The target is an N-acetyltransferase domain-containing protein.

Target sequence: MTAMQTRHARPDDAAAVAGVHVRSWQVAFSGLVPQHYLDAMTPSREEPAWKTRIAAARWPALGVLVAETEAGIVGFAGFGPSEGIPAIAETGTLYAEPEVWGTGIGKQLMLATMATLERADYTQASNC

Starting nanobody binder, numbered sequentially along the chain: EVQLVESGGGLVQAGGSLRLSCVASGIDIGLAEHAWYRQPPGNERDWVATIIVGIIKYADSVKGRFTVSRDNAKNTLYLQMNSLEPEDTATYYCWDKMFYIWGQGTLVTVSS

The predicted pose of the binder on its target:
């Protein structure tokens, strides 16, 4: 099995990130939300927004980390200032391909996110 | 070009109603967590309500008076505000957590 590494997302990763997000949502919310919402999600519809989000990174305070294997990107974590208090970081956007759930990739992404935020000038971090 | 644009603010008498709109461009309002926030003059931004794919939560101060809804065909999130009070005076913002995007805000003034 190929080793997993975390790295800063690049704008060219947007398609892969959108794919992870869409597939993760379709599995996670199956049976919890109307199926037509899930069926309408496509990576190509999200890709421009992800490109913008990734390009707006201001490391280490705001950005997206990706988890990458030889087979490609299998997960990501987004982070940035808390919605109401800029001095507090928020780590609420963490997703991985359903095939790698339960393998520890989520924990590795969270640890890498927390390490990145320790280098930022926040006074605390919150999880949504 | 990804953006959120709020509208529908204005001057209203206490007890009145307004409906705010948040129109999304470049993103789908049904894919991520969205919220309404408000910033009273001279104060911090306060949470009003959150919607994630049909689950809606409200701040205690607005429960029973405010209702969030959305229209997927128009890619628009709404905030219906009833029984308005002077303390509801604020600039109201729409926010997308997934893509970290704030709108520019729309001012609501409630006169006594």
């Amino acid at each position: 099995m190929t080793a997993m590494q975390t790295r800063h997302a690049r704008p060219d990763d947007a398609a892969a990130v959108a794919g992870v997000h869409v597939r993760s949502w379709q599995v996670a919310f199956s049976g919890l939300v109307p199926q037509h919402y899930l069926d309408a999600m496509t990576p190509s519809r999200e890709e421009p927004a992800w490109k913008t989000r990734i390009a707006a990174a201001r490391w280490p305070a705001l950005g997206v980390l990706v988890a990458e294997t030889e087979a490609g990107i299998v997960g990501f974590a987004g982070f940035g200032p808390s919605e109401g208090i800029p001095a507090i970081a928020e780590t609420g956007t963490l997703y991985a391909e359903p095939e790698v759930w339960g393998t520890g990739i989520g924990k590795q992404l969270m640890l890498a996110t927390m390490a990145t935020l320790e280098r930022a000038d926040y006074t605390q971090a919150s999880n949504c | 070009e990804v953006q959120l644009v709020e509208s529908g603010g204005g001057l209203v008498q206490a007890g009145g109603s307004l409906r705010l709109s948040c129109v999304a461009s470049g993103i789908d309002i049904g894919l991520a967590e969205h919220a309404w926030y408000r910033q009273p003059p001279g104060n911090e931004r306060d949470w009003v309500a959150t919607i994630i794919v049909g689950i809606i939560k409200y701040a205690d101060s607005v429960k029973g008076r405010f209702t969030v809804s959305r229209d997927n065909a128009k890619n628009t999130l709404y905030l219906q505000m009833n029984s308005l009070e002077p303390e509801d005076t604020a600039t109201y913002y729409c926010w997308d957590k997934m893509f970290y995007i704030w709108g520019q805000g729309t001012l609501v003034t409630v006169s006594s």

Every structure and binding outcome described here comes from computational prediction, and none has been measured.

## Variant 1

Does G30A+K97P+Y100I leave binding intact? In the binder's CDR1, Gly30 grazes target Trp25. In CDR3, Lys97 forms a salt bridge with target Glu90 and touches Gly92, while binder Tyr100 lies against target Arg53 and Leu62 and hydrogen-bonds to the backbone of Gly80 and Pro81.

No, it impairs predicted binding, and no reliable pose emerges. Proline cannot form the salt bridge and isoleucine's side chain cannot hydrogen-bond, so either loss could matter.

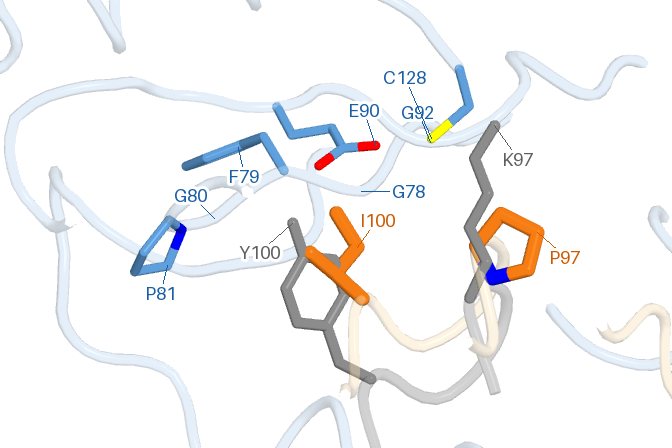
Y100I and K97P near target Gly80, Pro81 and Glu90, with old side chains gray, new ones orange and target residues blue. Throughout, dashed lines are the polar contacts of just the one model drawn; a bond that most other predictions lack is treated as absent in the text.

## Variant 2

Is binding enhanced by L31V+A32G+F99W? Binder Leu31 rests on target Met41, binder Ala32 brushes target Trp25, and CDR3's Phe99 sits against target Ala49 and Trp50.

No, predicted binding is diminished, and the binder's placement is uncertain. Trimming two CDR1 side chains may loosen that loop, though the larger tryptophan could also contribute.

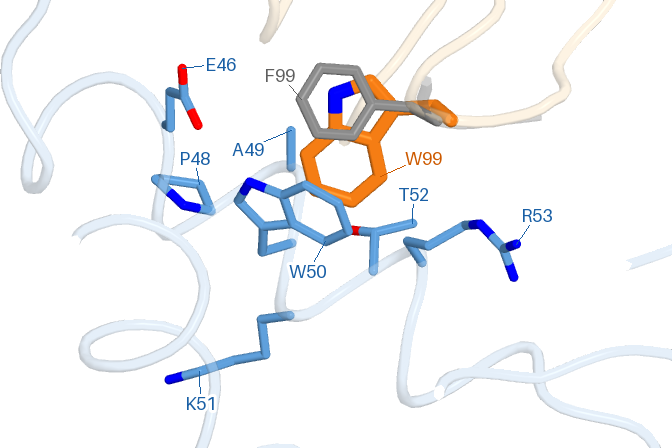
F99W laid onto the earlier design's pose, near target Ala49, Trp50 and Arg53.

## Variant 3

Does V53Y+K97W make the nanobody bind better? Val53, in CDR2, touches target Trp25 and Val33, and binder Lys97 pairs with target Glu90.

No, it is predicted to bind worse, with no dependable pose. Both replacements add bulky rings and one removes a positive charge, so crowding or the missing salt bridge may be responsible.

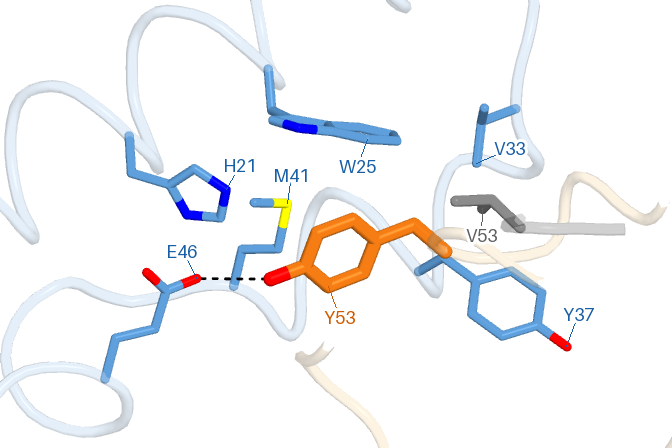
V53Y among target Trp25, Val33 and Tyr37.

## Variant 4

Is K97T+Y100T predicted to improve on the running best? It replaces the CDR3 lysine that pairs with target Glu90 and the tyrosine that bonds to target Gly80 and Pro81.

No, it is a step backward, and the model finds no convincing complex. Threonine is polar, but probably too short to reach either set of partners.

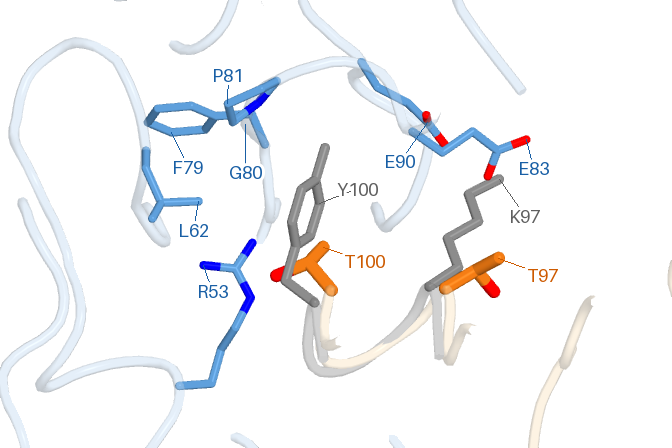
Y100T and K97T laid onto the earlier design's pose, near target Gly80, Pro81 and Glu90.

## Variant 5

Would F99I+Y100L make binding worse or better? Binder Phe99 covers target Ala49 and Trp50, and its neighbor Tyr100 spans target Arg53, Leu62, Gly80 and Pro81.

Worse, by prediction, with the pose unresolved. Both positions lose their rings and one loses a hydroxyl, which suggests that being hydrophobic is not enough for this pair.

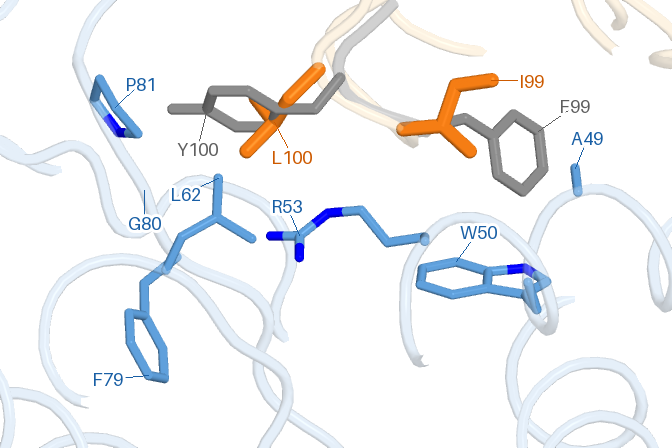
Y100L and F99I near target Trp50, Arg53 and Pro81.

## Variant 6

Would I regret ordering V53F+K97L? Binder Val53 meets target Trp25 and Val33, and binder Lys97 meets target Glu90 and Gly92.

Probably, as predicted binding gets worse and no trustworthy pose appears. As in variant 3, a ring at binder position 53 accompanies the loss of the lysine, so their effects cannot be separated.

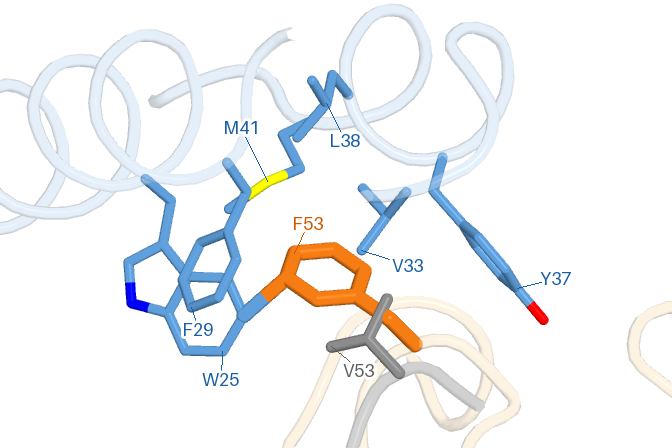
V53F among target Trp25, Phe29 and Val33.

## Variant 7

Does W95K+F99W leave binding intact? In CDR3, Trp95 leans on target Glu83, and Phe99 on target Ala49 and Trp50.

Yes, predicted binding is essentially untouched, so the starting design stays. Binder Lys95 forms a salt bridge with target Glu90. Binder Trp99 adds contacts with target His21, Glu46 and Arg53, bonding to the last through its own backbone. More contacts need not mean a better design.

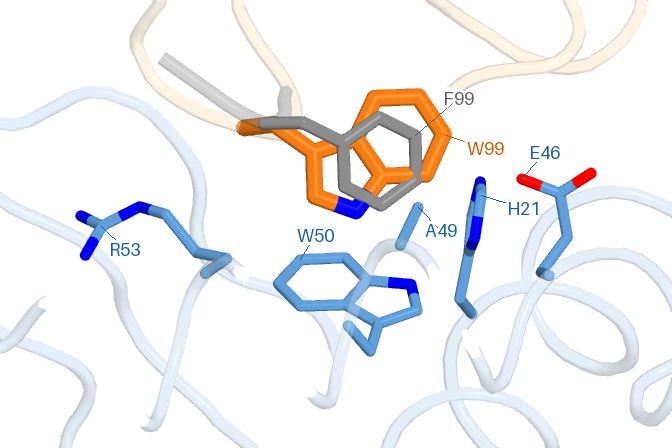
F99W among target His21, Glu46, Trp50 and Arg53.

## Variant 8

Is binding enhanced by M98S+F99Y? CDR3's Met98 nestles among target His21, Trp50, Thr93 and Tyr95, with binder Phe99 alongside on target Ala49 and Trp50.

No, modelled binding is diminished, and no clear pose forms. Small, polar serine probably leaves a largely aromatic pocket unfilled, although the tyrosine's effect is not isolated.

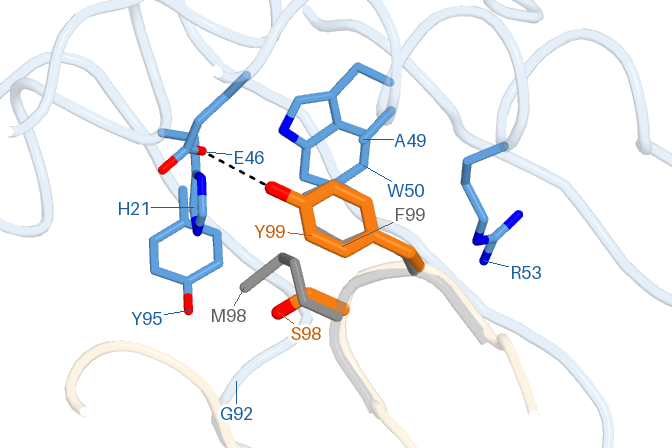
F99Y and M98S near target His21, Trp50 and Tyr95.

## Variant 9

Does L31S+F99M make the nanobody bind better? Binder Leu31 contacts target Met41, and binder Phe99 contacts target Ala49 and Trp50.

No, predicted binding stays about the same, and neither replacement is kept. Binder Ser31 adds a hydrogen bond to target Glu46 and binder Met99 reaches target Arg53, but binder Met98 slips off target Thr93 and Tyr95. The gains and losses may cancel.

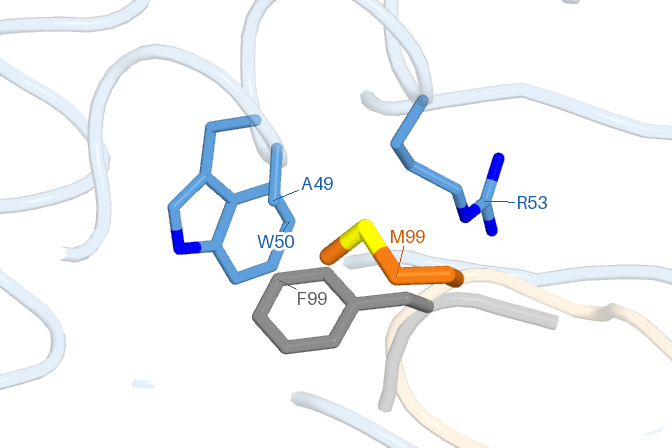
F99M beside target Ala49, Trp50 and Arg53.

## Variant 10

Is G26P+K97Y+Y100F predicted to improve on the running best? CDR1's Gly26 skims target Ala49, binder Lys97 pairs with target Glu90, and binder Tyr100 bonds to target Gly80 and Pro81.

No, it is a step backward, without a credible pose. Phenylalanine keeps the ring but lacks the hydroxyl. The lost charge and a loop-stiffening proline are other possible causes.

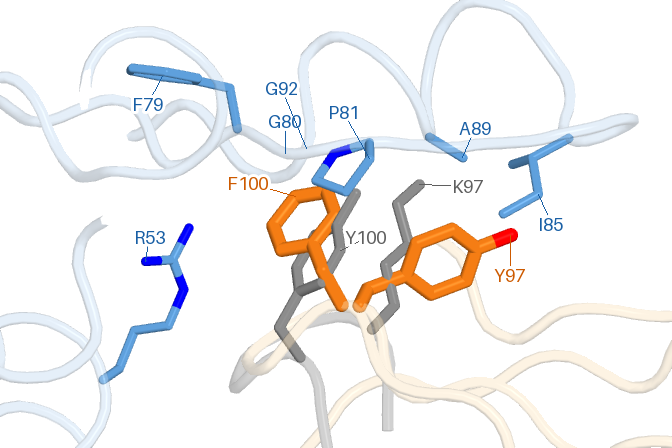
Y100F and K97Y near target Gly80, Pro81 and Gly92.

## Variant 11

Would A32S+V53L+F99M make binding worse or better? Binder Ala32 grazes target Trp25, binder Val53 rests on target Trp25 and Val33, and binder Phe99 on target Ala49 and Trp50.

Better, by prediction, and this becomes the running best. Binder Leu53 also reaches target Phe29 and binder Met99 reaches target Arg53, while the serine still only grazes target Trp25. Nearby, the backbone of binder Met98 bonds to target Arg53, and binder Tyr100 meets target Phe79. Leucine's extra reach plausibly suits the hydrophobic patch, but the three replacements share the credit.

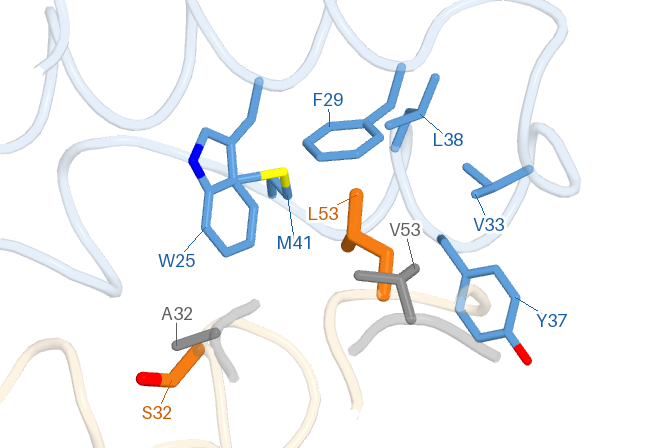
V53L and A32S near target Trp25, Phe29 and Val33.

## Variant 12

Would I regret ordering S32N+L53V? Binder Ser32 lightly touches target Trp25, and binder Leu53 covers target Trp25, Phe29 and Val33.

Probably, since expected binding gets worse. Valine keeps those partners, and asparagine only brushes target His21 and Trp25. Binder Lys97 and Tyr100 lose hydrogen bonds to the backbone of target Gly92 and Gly80, respectively, which suggests a small shift in how CDR3 sits.

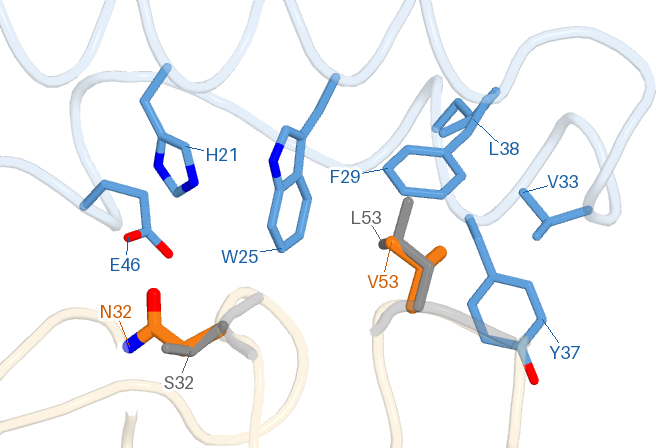
L53V and S32N near target His21, Trp25 and Phe29.

## Variant 13

Does L31S+M98L leave binding intact? Binder Leu31 now touches target Ala40, Met41 and Glu46, and binder Met98 sits among target His21, Trp50, Thr93 and Tyr95.

Yes, and it improves predicted binding, so both replacements carry forward. Binder Ser31 hydrogen-bonds to target Glu46 and, through its own backbone, to target His21. Binder Leu98 trades target Tyr95 for Trp25, and binder Leu53 gains target Leu38. A polar side chain seems to suit the glutamate, but L31S brought no net gain in variant 9, so the leucine or the changed background may matter.

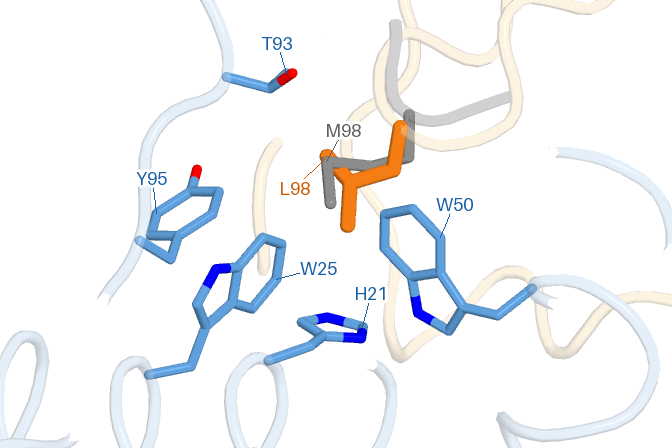
M98L among target His21, Trp25, Trp50 and Thr93.

## Variant 14

Is binding enhanced by L53F+L98M+Y100H? Binder Leu53 covers the patch around target Phe29, binder Leu98 fills the pocket by target Trp50, and binder Tyr100 bonds to target Gly80 and Pro81.

No, computed binding is diminished. The phenylalanine adds target Tyr37 and Met41 and the methionine regains target Tyr95, but the histidine loses the bond to target Gly80. Binder Ile55 also leaves target Phe29, and binder Trp95 loses its hydrogen bond to target Glu83. These losses may outweigh the added packing.

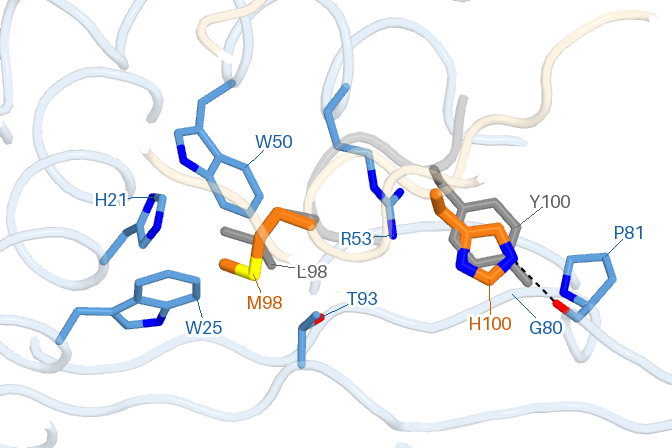
L98M and Y100H near target Trp50, Gly80 and Pro81.

## Variant 15

Does S32A+E33L make the nanobody bind better? Ser32 and Glu33, both in CDR1, make only glancing contact with target Trp25.

No, it is predicted to bind worse. Binder Leu33 settles against target Trp25, but packing is lost between binder Ser31 and target Glu46, and between binder Leu53 and target Leu38. The new contact may come at the cost of nudging its neighbors away.

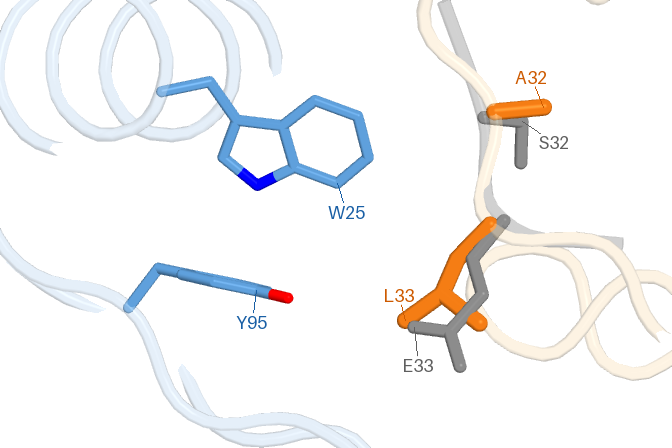
E33L and S32A beside target Trp25 and Tyr95.

## Variant 16

Is G30L+S31Q predicted to improve on the running best? Binder Gly30 has no lasting contact with the target, while binder Ser31 touches target Met41 and bonds to His21 and Glu46.

Yes, it is an improvement, and it becomes the running best. Binder Leu30 lies against target Tyr37. Binder Gln31 keeps target Met41 and the bond to Glu46, and exchanges the His21 bond for one to the backbone of target Thr42. The longer side chains probably let CDR1 reach surface it had left uncovered.

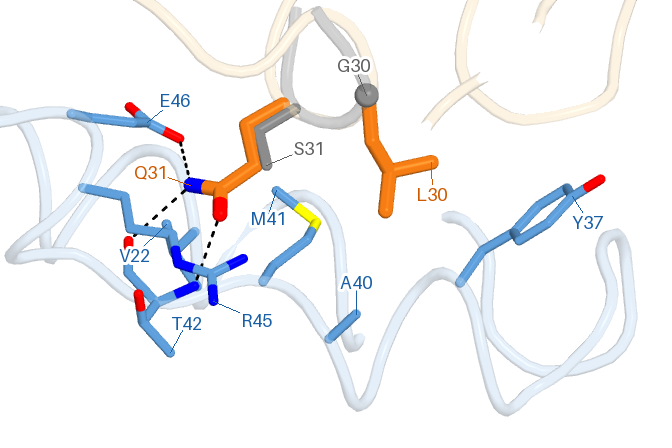
S31Q and G30L near target Tyr37, Met41, Thr42 and Glu46.

## Variant 17

Would L30I+K97Y make binding worse or better? Binder Leu30 rests on target Tyr37. Binder Lys97 now lies against target Gly92 and Thr93, without its earlier salt bridge.

Far worse, by prediction, and the binder cannot be placed reliably. Lysine's slender, flexible shape may matter here apart from any salt bridge, though isoleucine's branching could also disturb CDR1.

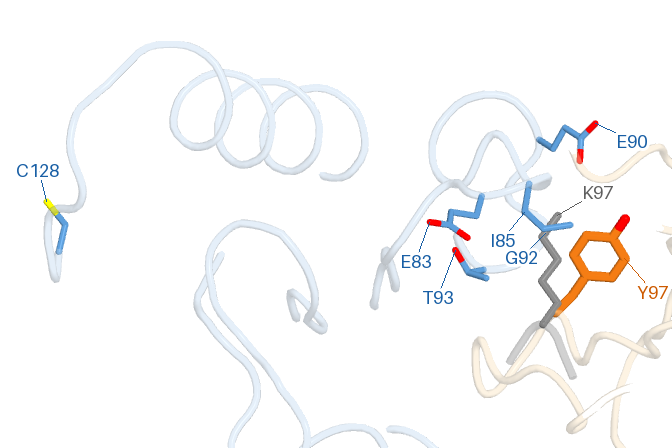
K97Y near target Glu90, Gly92 and Thr93.

## Variant 18

Would I regret ordering I52V+Y100R? CDR2's Ile52 touches target Trp25 and Phe29, and binder Tyr100 lies on target Arg53 and Leu62 while bonding to Gly80 and Pro81.

Not really, as predicted binding is about unchanged, and the running best stays. Valine keeps the same partners. Arginine preserves the packing and the bond to target Pro81, and gains a salt bridge with target Glu90. That may offset losing the bond to target Gly80 and bringing a positive charge close to target Arg53.

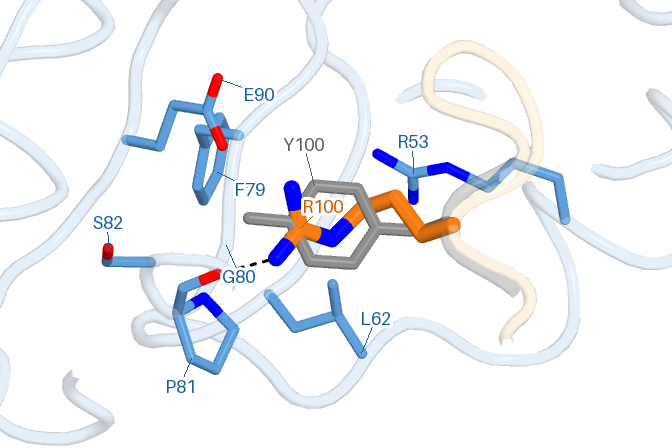
Y100R among target Arg53, Pro81 and Glu90.

## Variant 19

Does D28V+G54R leave binding intact? CDR1's Asp28 forms a salt bridge with target Arg45, and CDR2's Gly54 skims target Val33 and Tyr37.

No, it severely impairs predicted binding. The valine hardly reaches target Arg45, and the new arginine only brushes target Leu32. Binder Gln31 loses its bonds to target Thr42 and Glu46, and binder Ile27 leaves target Ala49. Removing the salt bridge may unseat CDR1, or a large residue in place of glycine may shift the binder.

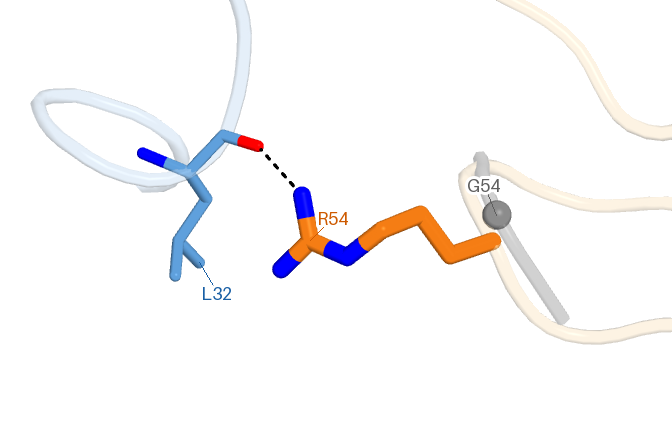
G54R near target Leu32, with the old binder laid onto the new pose.

## What the predictions favor

Variant 16 is the best design overall, and is predicted to bind far better than the start. It carries G30L+L31Q+A32S+V53L+M98L+F99M, and its interface is modelled with confidence.

Final sequence: EVQLVESGGGLVQAGGSLRLSCVASGIDILQSEHAWYRQPPGNERDWVATIILGIIKYADSVKGRFTVSRDNAKNTLYLQMNSLEPEDTATYYCWDKLMYIWGQGTLVTVSS

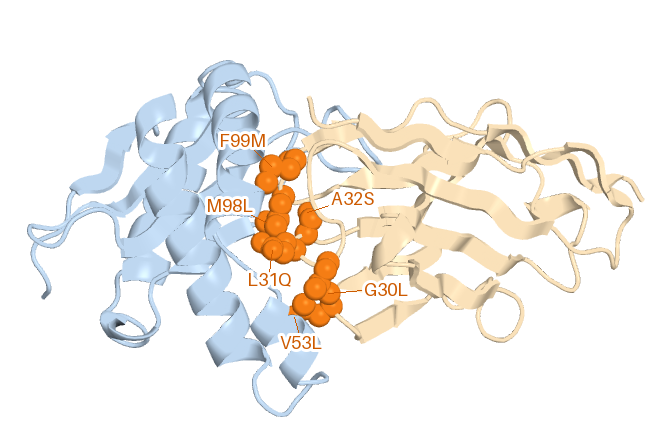
The whole final complex, with the target pale blue, the binder pale orange and side chains that differ from the start as orange spheres.

Replacements always came in groups, so preferences at single positions are inferences. In CDR1, the predictions favor an acidic residue at 28 facing target Arg45, leucine at 30 against target Tyr37, and a hydrogen-bonding side chain at 31 for target Thr42 and Glu46. Serine at 32 accompanies the gains, though its contacts do not explain why. In CDR2, they favor aliphatic side chains at 52, 53 and 55 over target Trp25, Phe29 and Val33, with leucine at 53.

In CDR3, they favor lysine at 97, leucine at 98 in the pocket by target His21 and Trp50, and a hydrophobic residue such as methionine at 99. At 100, tyrosine both packs and bonds to the target backbone, and arginine is the only substitute tried whose variant held level. Binder Tyr37, Trp95 and Trp102 add aromatic contacts around target Glu83.

The predictions disfavor replacing binder Lys97, putting a ring at 53, shrinking 98 to serine, shortening the side chain at 100, and removing the charge at 28 while adding bulk at 54.